# Substitutions in a nanobody against an AsnC/Lrp ligand-binding domain

The starting design is a 117-residue nanobody modelled against a Burkholderiaceae protein, a transcription regulator with an AsnC/Lrp ligand-binding domain.

Target sequence: MGHGISAIVRIRTTHAQIKQCLSAFDAMPEIVEAHRITGEDCFMVRMVVAEMTQLEMAIDALARFGPVTTSVVLASYPPKTIRGSQP

Starting nanobody: QVQLVESGGGLVQAGDSLRLSCAASGRTDSLHLMGWFRQAPGKERERVASILLKYDLTDYADSVKGRFTISRDNAKRTLYLQMNTLKPEDTAVYYCAATDTLLNLYWGQGTQVTVSS

Modelled complex:
């Protein structure tokens, strides 16, 4: 069976914790993409899991770095390809 | 496959301590995230504590911060929950949970903790 639950998780952390936060992302197969972002939050990650309990556990692994905001993905729409972005 | 077996529950009085154990067997080298959950009668299961195994990064529910400590012994493949200053509201069945790098989720059978006033 495939993984049916996807979530976008934004994490606000401190400068001192950025390296450890990145190490945690590296150790977490639930995280399929990660971005350093501007604004109130420092990172945005996309998580994919099979069950909601796994999502809860993955989010909690990051909560030590600071407040997290989670949005469960209800639907995804096809991305557009930017002309000239292919190698 | 992974099996998780909890132990260490019991009946104690408010203010007492207990240490729960979760013995893991099977293909445990693929586990990356473990934790403890609890469920009181008539309530939703709630997160208690978690640990990301590679870096021993821990997190706790607010209701247990400062009182409970999650830890592990890699050689014995055992996860622990040290529960200090127990309160009647800590009464619940405590479950060990783990996820592997293929995102399979494993649960123990649970151990009862009862805290009397």
């Amino acid at each position: 069976m495939g993984h049916g639950i996807s979530a976008i998780v934004r994490i606000r952390t401190t400068h001192a914790q950025i390296k450890q936060c990145l190490s945690a992302f590296d150790a977490m197969p639930e995280i399929v993409e990660a971005h350093r972002i501007t604004g109130e939050d420092c990172f945005m990650v996309r998580m994919v899991v099979a069950e909601m309990t796994q999502l809860e556990m993955a989010i909690d692994a990051l909560a030590r770095f600071g407040p997290v905001t989670t949005s469960v993905v209800l639907a995804s729409y096809p991305p557009k390809t930017i002309r000239g972005s292919q190698p | 496959q992974v099996q998780l077996v909890e132990s260490g529950g019991g009946l104690v009085q408010a203010g007492d301590s207990l240490r729960l154990s979760c013995a893991a067997s099977g293909r445990t080298d693929s586990l990356h995230l473990m934790g403890w959950f609890r469920q009181a009668p008539g309530k939703e299961r709630e997160r208690v504590a978690s640990i990301l195994l590679k870096y021993d990064l821990t997190d706790y529910a607010d209701s247990v911060k400062g009182r409970f400590t999650i830890s592990r012994d890699n050689a014995k493949r055992t996860l622990y929950l040290q529960m200090n200053t127990l309160k009647p509201e800590d009464t619940a069945v405590y479950y060990c949970a783990a996820t592997d790098t293929l995102l399979n989720l494993y649960w123990g059978q649970g151990t009862q903790v009862t805290v009397s006033s």

Residues are numbered sequentially along each chain, without an antibody numbering scheme. All structures and binding outcomes here come from computed predictions, not measurements.

The nanobody's CDR1 and CDR3 loops meet the target's Pro29–Glu30 loop, while CDR2 lies along the helix carrying target Ser23 to Ala27 and reaches Arg64. Framework residues Phe37 and Trp107 rest against target Thr53. Binder Arg47 and Lys54 form salt bridges with target Asp60 and Asp26, respectively.

Each step modifies the reference, the best design so far, and is compared with it. Substitutions always refer to the binder.

## Step 1: M34R + L57Q

Problem: What happens with arginine in CDR1 and glutamine in CDR2?

Solution: Predicted binding is greatly reduced. In the reference, Met34 grazes target Met57, and Leu57 packs against target Gln20 and Arg64. The variant has no reliable pose. Added charge or lost hydrophobic packing could be responsible, but the two cannot be separated.

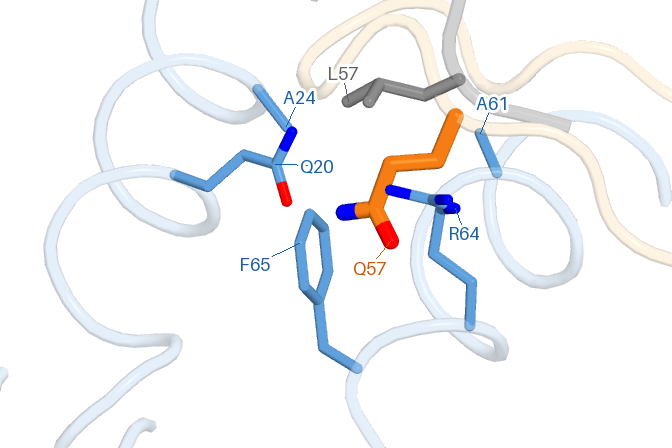
L57Q overlaid on the earlier pose near target Gln20, Arg64 and Phe65, with the old side chain gray, the new one orange and target residues blue. The close-ups each come from a single predicted structure, whose polar contacts are dashed; a bond that most other predictions lack is treated as absent in the text.

## Step 2: Y55T + D59R

Problem: How does CDR2 fare with a smaller residue and a reversed charge?

Solution: The pair is predicted to impair binding. Tyr55 covers target Ser23 and Ala27, while Asp59 sits near the like-charged target Asp60. Arginine might relieve that repulsion, but the variant's placement is uncertain, and shortening Tyr55 could mask any benefit.

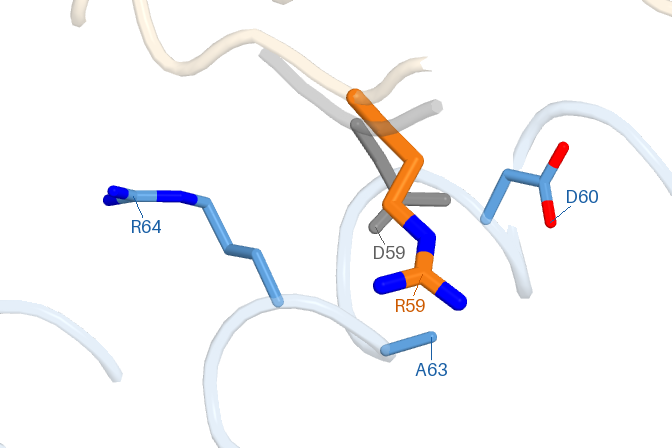
D59R beside target Asp60, Ala63 and Arg64.

## Step 3: L52W

Problem: What does a large aromatic ring do at this CDR2 position?

Solution: The variant is inferior by the score. Leu52 nestles against target Ala24, Ala27 and Met28. Tryptophan yields no dependable pose, plausibly because it is too bulky for this nonpolar patch.

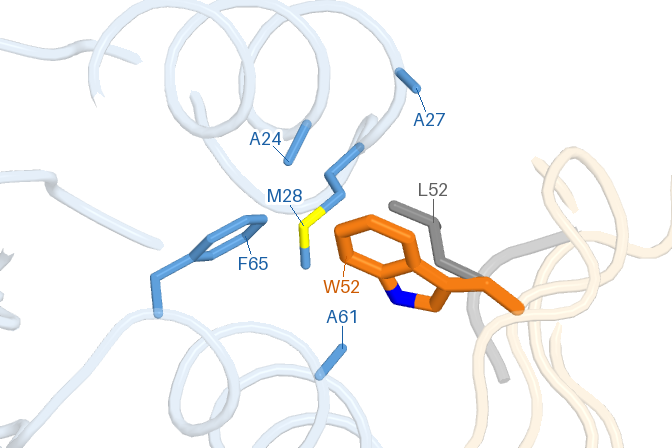
L52W with target Ala24, Ala27 and Met28.

## Step 4: H32D

Problem: What follows from placing an acid in CDR1?

Solution: It is predicted to be very harmful. His32 packs against target Pro29 and Glu30 and hydrogen-bonds to the latter. No convincing pose remains, probably because aspartate removes the ring and brings a negative charge toward the glutamate.

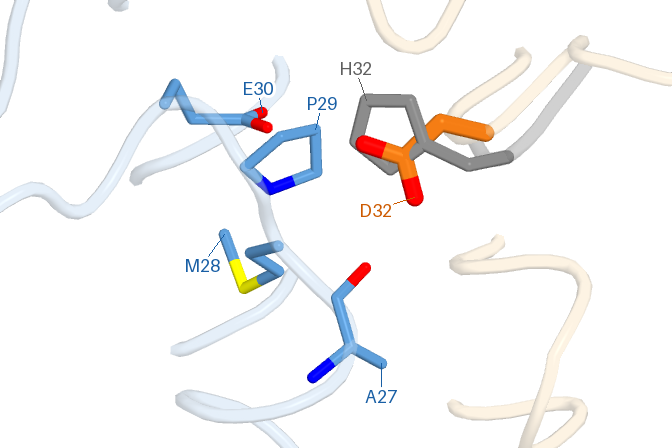
H32D at target Pro29 and Glu30.

## Step 5: L102M + L103V

Problem: How do other hydrophobic residues compare with these CDR3 leucines?

Solution: They are predicted to impair binding severely. Leu102 only brushes target His3, whereas Leu103 contacts target His3, Pro29 and Glu30 and makes a backbone hydrogen bond to Gln54. The variant cannot be placed with confidence. Shortening Leu103 is the likelier cause, though it is not tested alone.

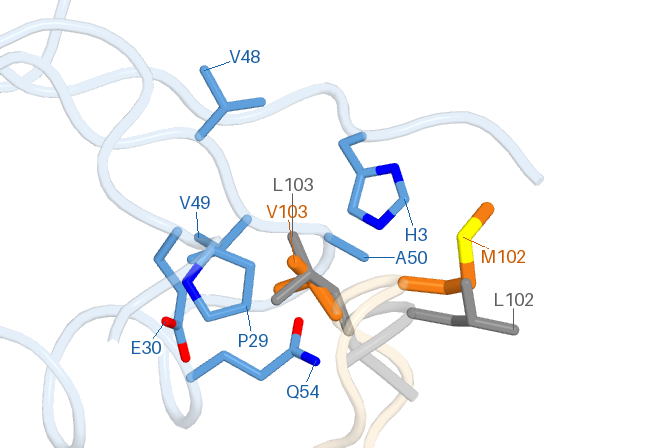
L102M + L103V near target His3, Pro29, Glu30 and Gln54.

## Step 6: Y55S

Problem: What if serine replaces the CDR2 tyrosine?

Solution: Predicted binding is reduced, and the pose becomes uncertain. Serine keeps a hydroxyl but is probably too short to cover target Ser23 and Ala27 as the tyrosine does.

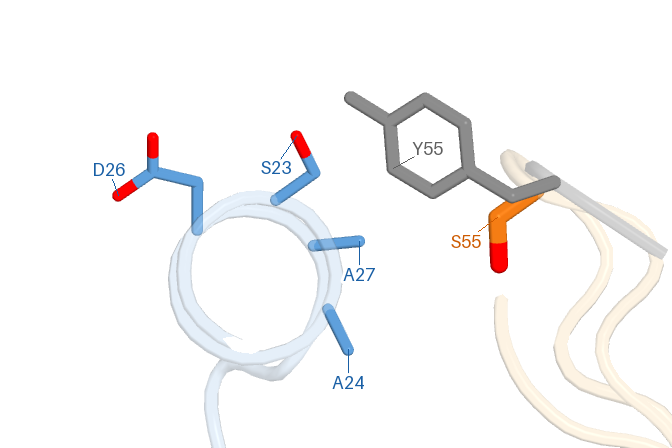
Y55S beside target Ser23, Ala24, Asp26 and Ala27.

## Step 7: L103I + N104D

Problem: What do two size-preserving substitutions do in CDR3?

Solution: The variant is far inferior by the score and lacks a trustworthy pose. Isoleucine, like valine, branches close to the backbone, which may disturb Leu103's fit against target Pro29 and Glu30. Asn104 hardly contacts target Gln54, but the new charge there could also matter.

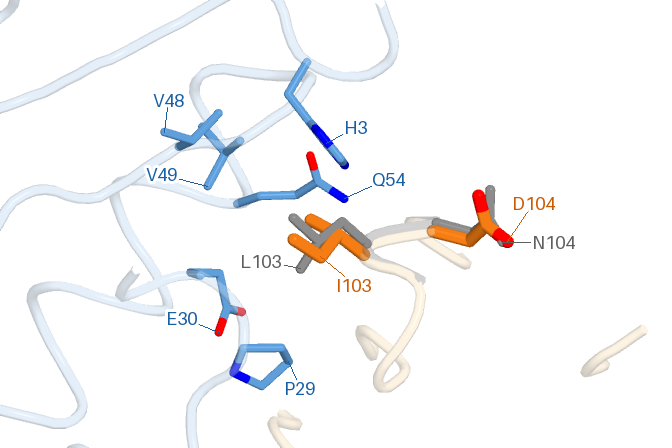
L103I + N104D near target Pro29, Glu30 and Gln54.

## Step 8: L33A + T101S

Problem: How does the design respond to smaller side chains in CDR1 and CDR3?

Solution: Predicted binding is sharply reduced. Leu33 rests on target Met57 and Thr101 on target Pro29. Both substitutions remove nonpolar surface, which may explain why no clear pose emerges, but their shares are unknown.

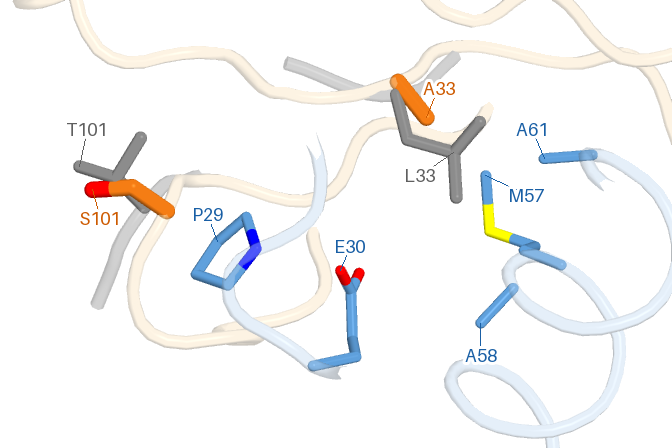
L33A + T101S overlaid on the earlier pose near target Pro29 and Met57.

## Step 9: Y55Q

Problem: What does a flexible amide do in place of the CDR2 tyrosine?

Solution: Predicted binding is essentially unchanged. Gln55 hydrogen-bonds to target Ser23 and packs against Ser23 and Ala24, leaving Ala27. Elsewhere, binder Lys54 loses its salt bridge to target Asp26, and Leu105 loses contact with target Glu51. Gains and losses may cancel. An aromatic ring appears dispensable here, and the starting design remains the reference.

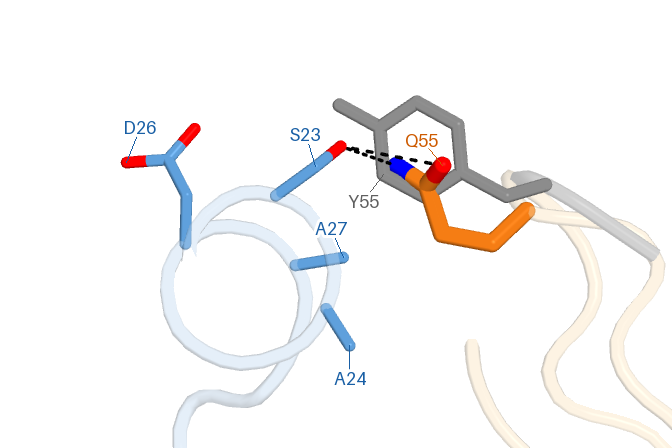
Y55Q with target Ser23, Ala24, Asp26 and Ala27.

## Step 10: Y55L + T99I

Problem: What happens with aliphatic side chains at these CDR2 and CDR3 positions?

Solution: The pair is predicted to improve binding and becomes the reference. Leu55 lies against target Ser23 and Ala24, where tyrosine met Ser23 and Ala27. Thr99 only skimmed target Glu30 and Gln54, but Ile99 packs against Gln54 and Met57. Hydrophobic cover for the methionine is a plausible benefit, although neither substitution is isolated.

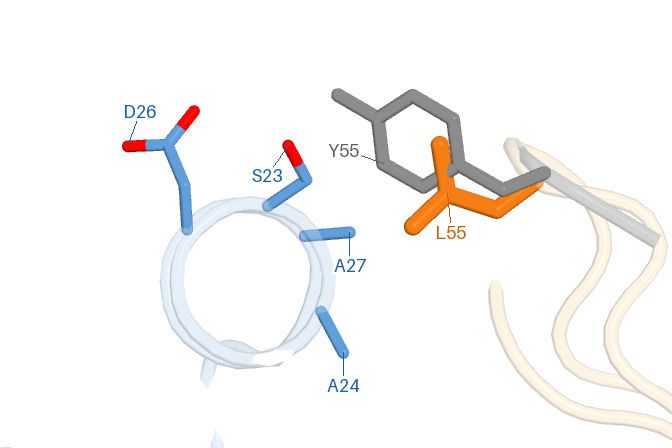
Y55L with target Ser23, Ala24, Asp26 and Ala27.

## Step 11: T101V + N104T

Problem: How do valine and threonine fare in CDR3?

Solution: They are predicted to be harmless, with no clear gain. Val101 meets target Pro29 as threonine did, and Thr104 stays at the fringe of target Gln54. Similar contacts fit the similar outcome, and the reference stands.

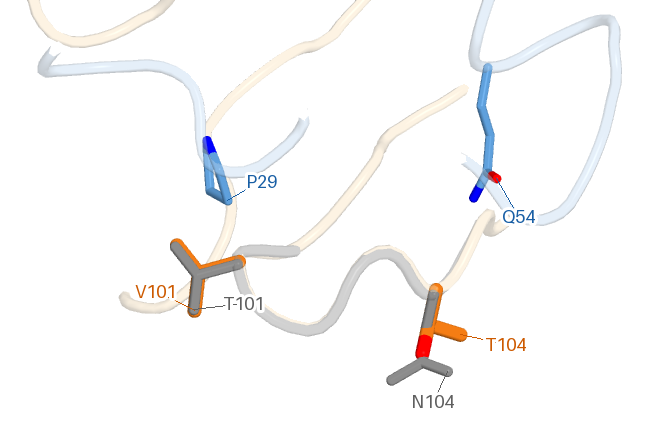
T101V + N104T near target Pro29 and Gln54.

## Step 12: T101N

Problem: What does asparagine do at CDR3 position 101?

Solution: It is predicted to be helpful and is carried forward. Asn101 packs against target Pro29 just as Thr101 did, so the contacts do not explain the gain.

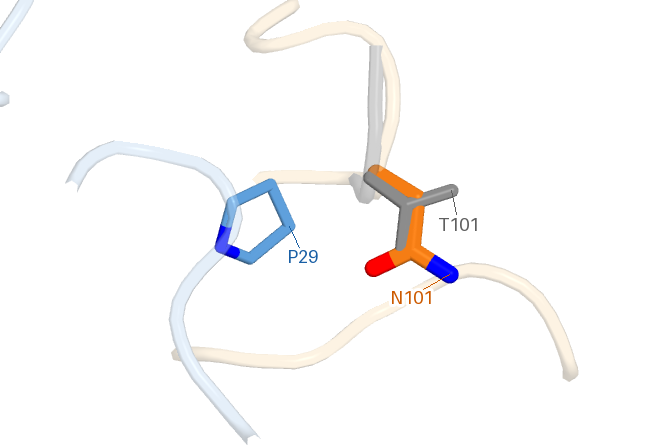
T101N beside target Pro29.

## Step 13: A97G

Problem: What is the effect of removing a methyl group at the base of CDR3?

Solution: Predicted binding is reduced. Ala97 touches target Met57 only lightly in the reference, and Gly97 has no persistent target contact. Binder Thr58 gains a backbone hydrogen bond to target Arg64, yet the net effect is a loss, perhaps because glycine loosens the loop.

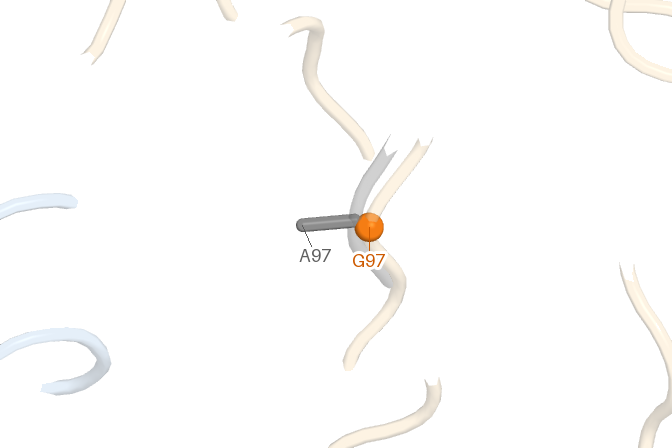
A97G, with no target residue close enough to be drawn.

## Step 14: L52G + N104R

Problem: What comes of glycine in CDR2 together with arginine in CDR3?

Solution: The combination is predicted to be very harmful, and no reliable pose is found. Glycine removes the side chain that meets target Ala24, Ala27 and Met28. With the tryptophan result, this suggests a preference for medium size, though arginine replacing the peripheral Asn104 may contribute.

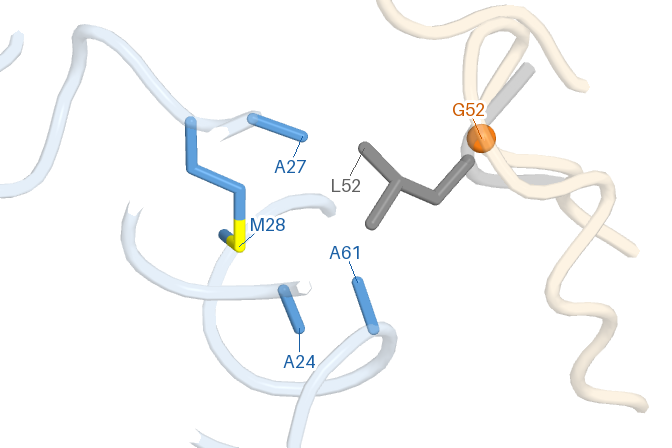
L52G with target Ala24, Ala27 and Met28.

## Step 15: L57H

Problem: How does histidine compare with this CDR2 leucine?

Solution: It is superior by the score and joins the reference. Leu57 by now packs against target Arg64 and Phe65, whereas His57 keeps only Arg64. A flat ring may suit the arginine, but the contacts alone do not account for the improvement.

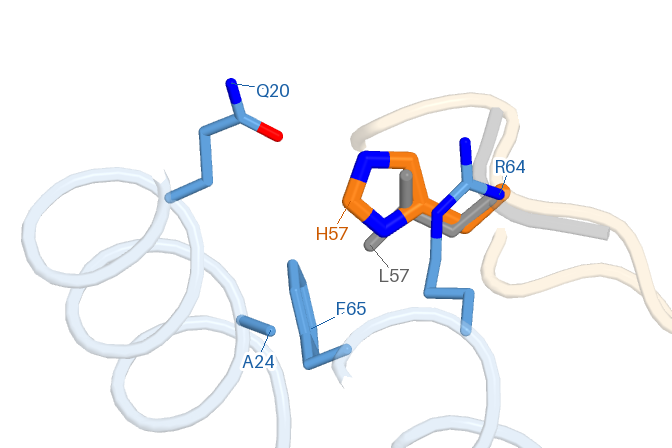
L57H near target Gln20, Ala24, Arg64 and Phe65.

## Step 16: M34Y + L55N

Problem: What happens with tyrosine in CDR1 and asparagine in CDR2?

Solution: The pair is predicted to impair binding greatly and leaves the pose unresolved. Tyrosine may crowd the space where Met34 grazes target Met57. Asparagine, shorter than the tolerated glutamine and more polar than leucine, may cover target Ser23 and Ala24 poorly. Either could be the cause.

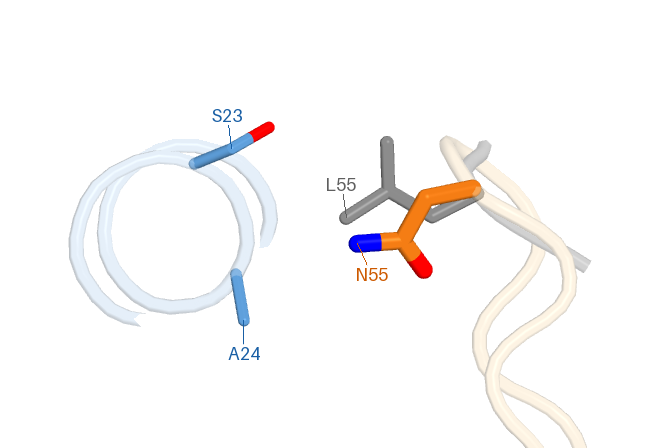
L55N beside target Ser23 and Ala24.

## Step 17: L55T + T58S

Problem: How does CDR2 fare with two shorter side chains?

Solution: Predicted binding is much reduced. Thr55 keeps target Ser23 but loses Ala24, while Ser58, like Thr58, makes only glancing contact with target Arg64. Binder Leu33 gains target Ala58 and His57 gains target Gln20 and Phe65, but Leu103 loses target Pro29. Insufficient reach at position 55 would fit the earlier results, though T58S may share responsibility.

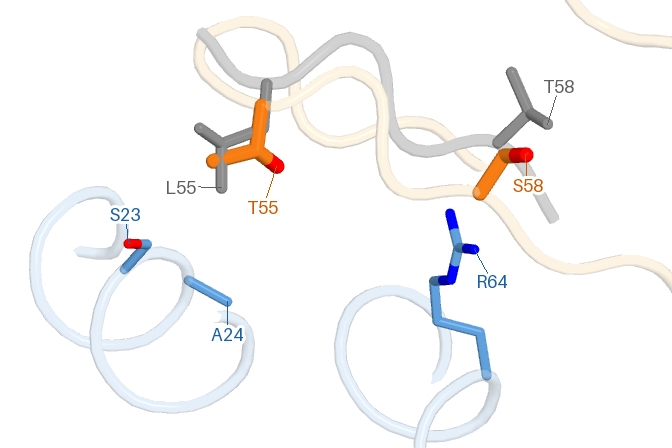
L55T + T58S near target Ser23, Ala24 and Arg64.

## The resulting design

The best design is that of step 15, carrying Y55L + L57H + T99I + T101N. It is far superior to the start by the score, and its predicted interface is moderately confident.

Final nanobody: QVQLVESGGGLVQAGDSLRLSCAASGRTDSLHLMGWFRQAPGKERERVASILLKLDHTDYADSVKGRFTISRDNAKRTLYLQMNTLKPEDTAVYYCAAIDNLLNLYWGQGTQVTVSS

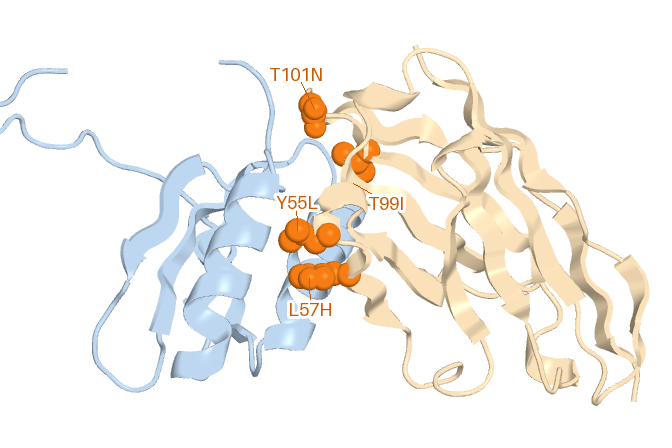
The final complex, with the target pale blue, the binder pale orange and the side chains that differ from the start as orange spheres.

## What this target wants from a binder

The predictions favor nonpolar cover on the target's helices. Medium-sized Leu52 suits target Ala24, Ala27 and Met28. Position 55 seems to need enough reach to pack on the helix around target Ser23, as leucine, glutamine and tyrosine do. Binder Leu33, Phe37 and Ile99 surround target Met57, while Leu105 and Trp107 cover target Thr53.

At the target's Pro29–Glu30 loop, the favored binder residues are hydrogen-bonding His32, Asn101 and Leu103, whose backbone also bonds to target Gln54. Histidine at binder position 57 is preferred to leucine against target Arg64. Binder Arg47 and Lys54 supply positive charges for target Asp60 and Asp26, though neither is varied.

The predictions disfavor an acid at binder position 32, tryptophan at 52, serine at 55 and glycine at 97. Paired substitutions give less certain warnings against larger residues at 34, smaller ones at 33 and 52, threonine or asparagine at 55, and valine or isoleucine at 103.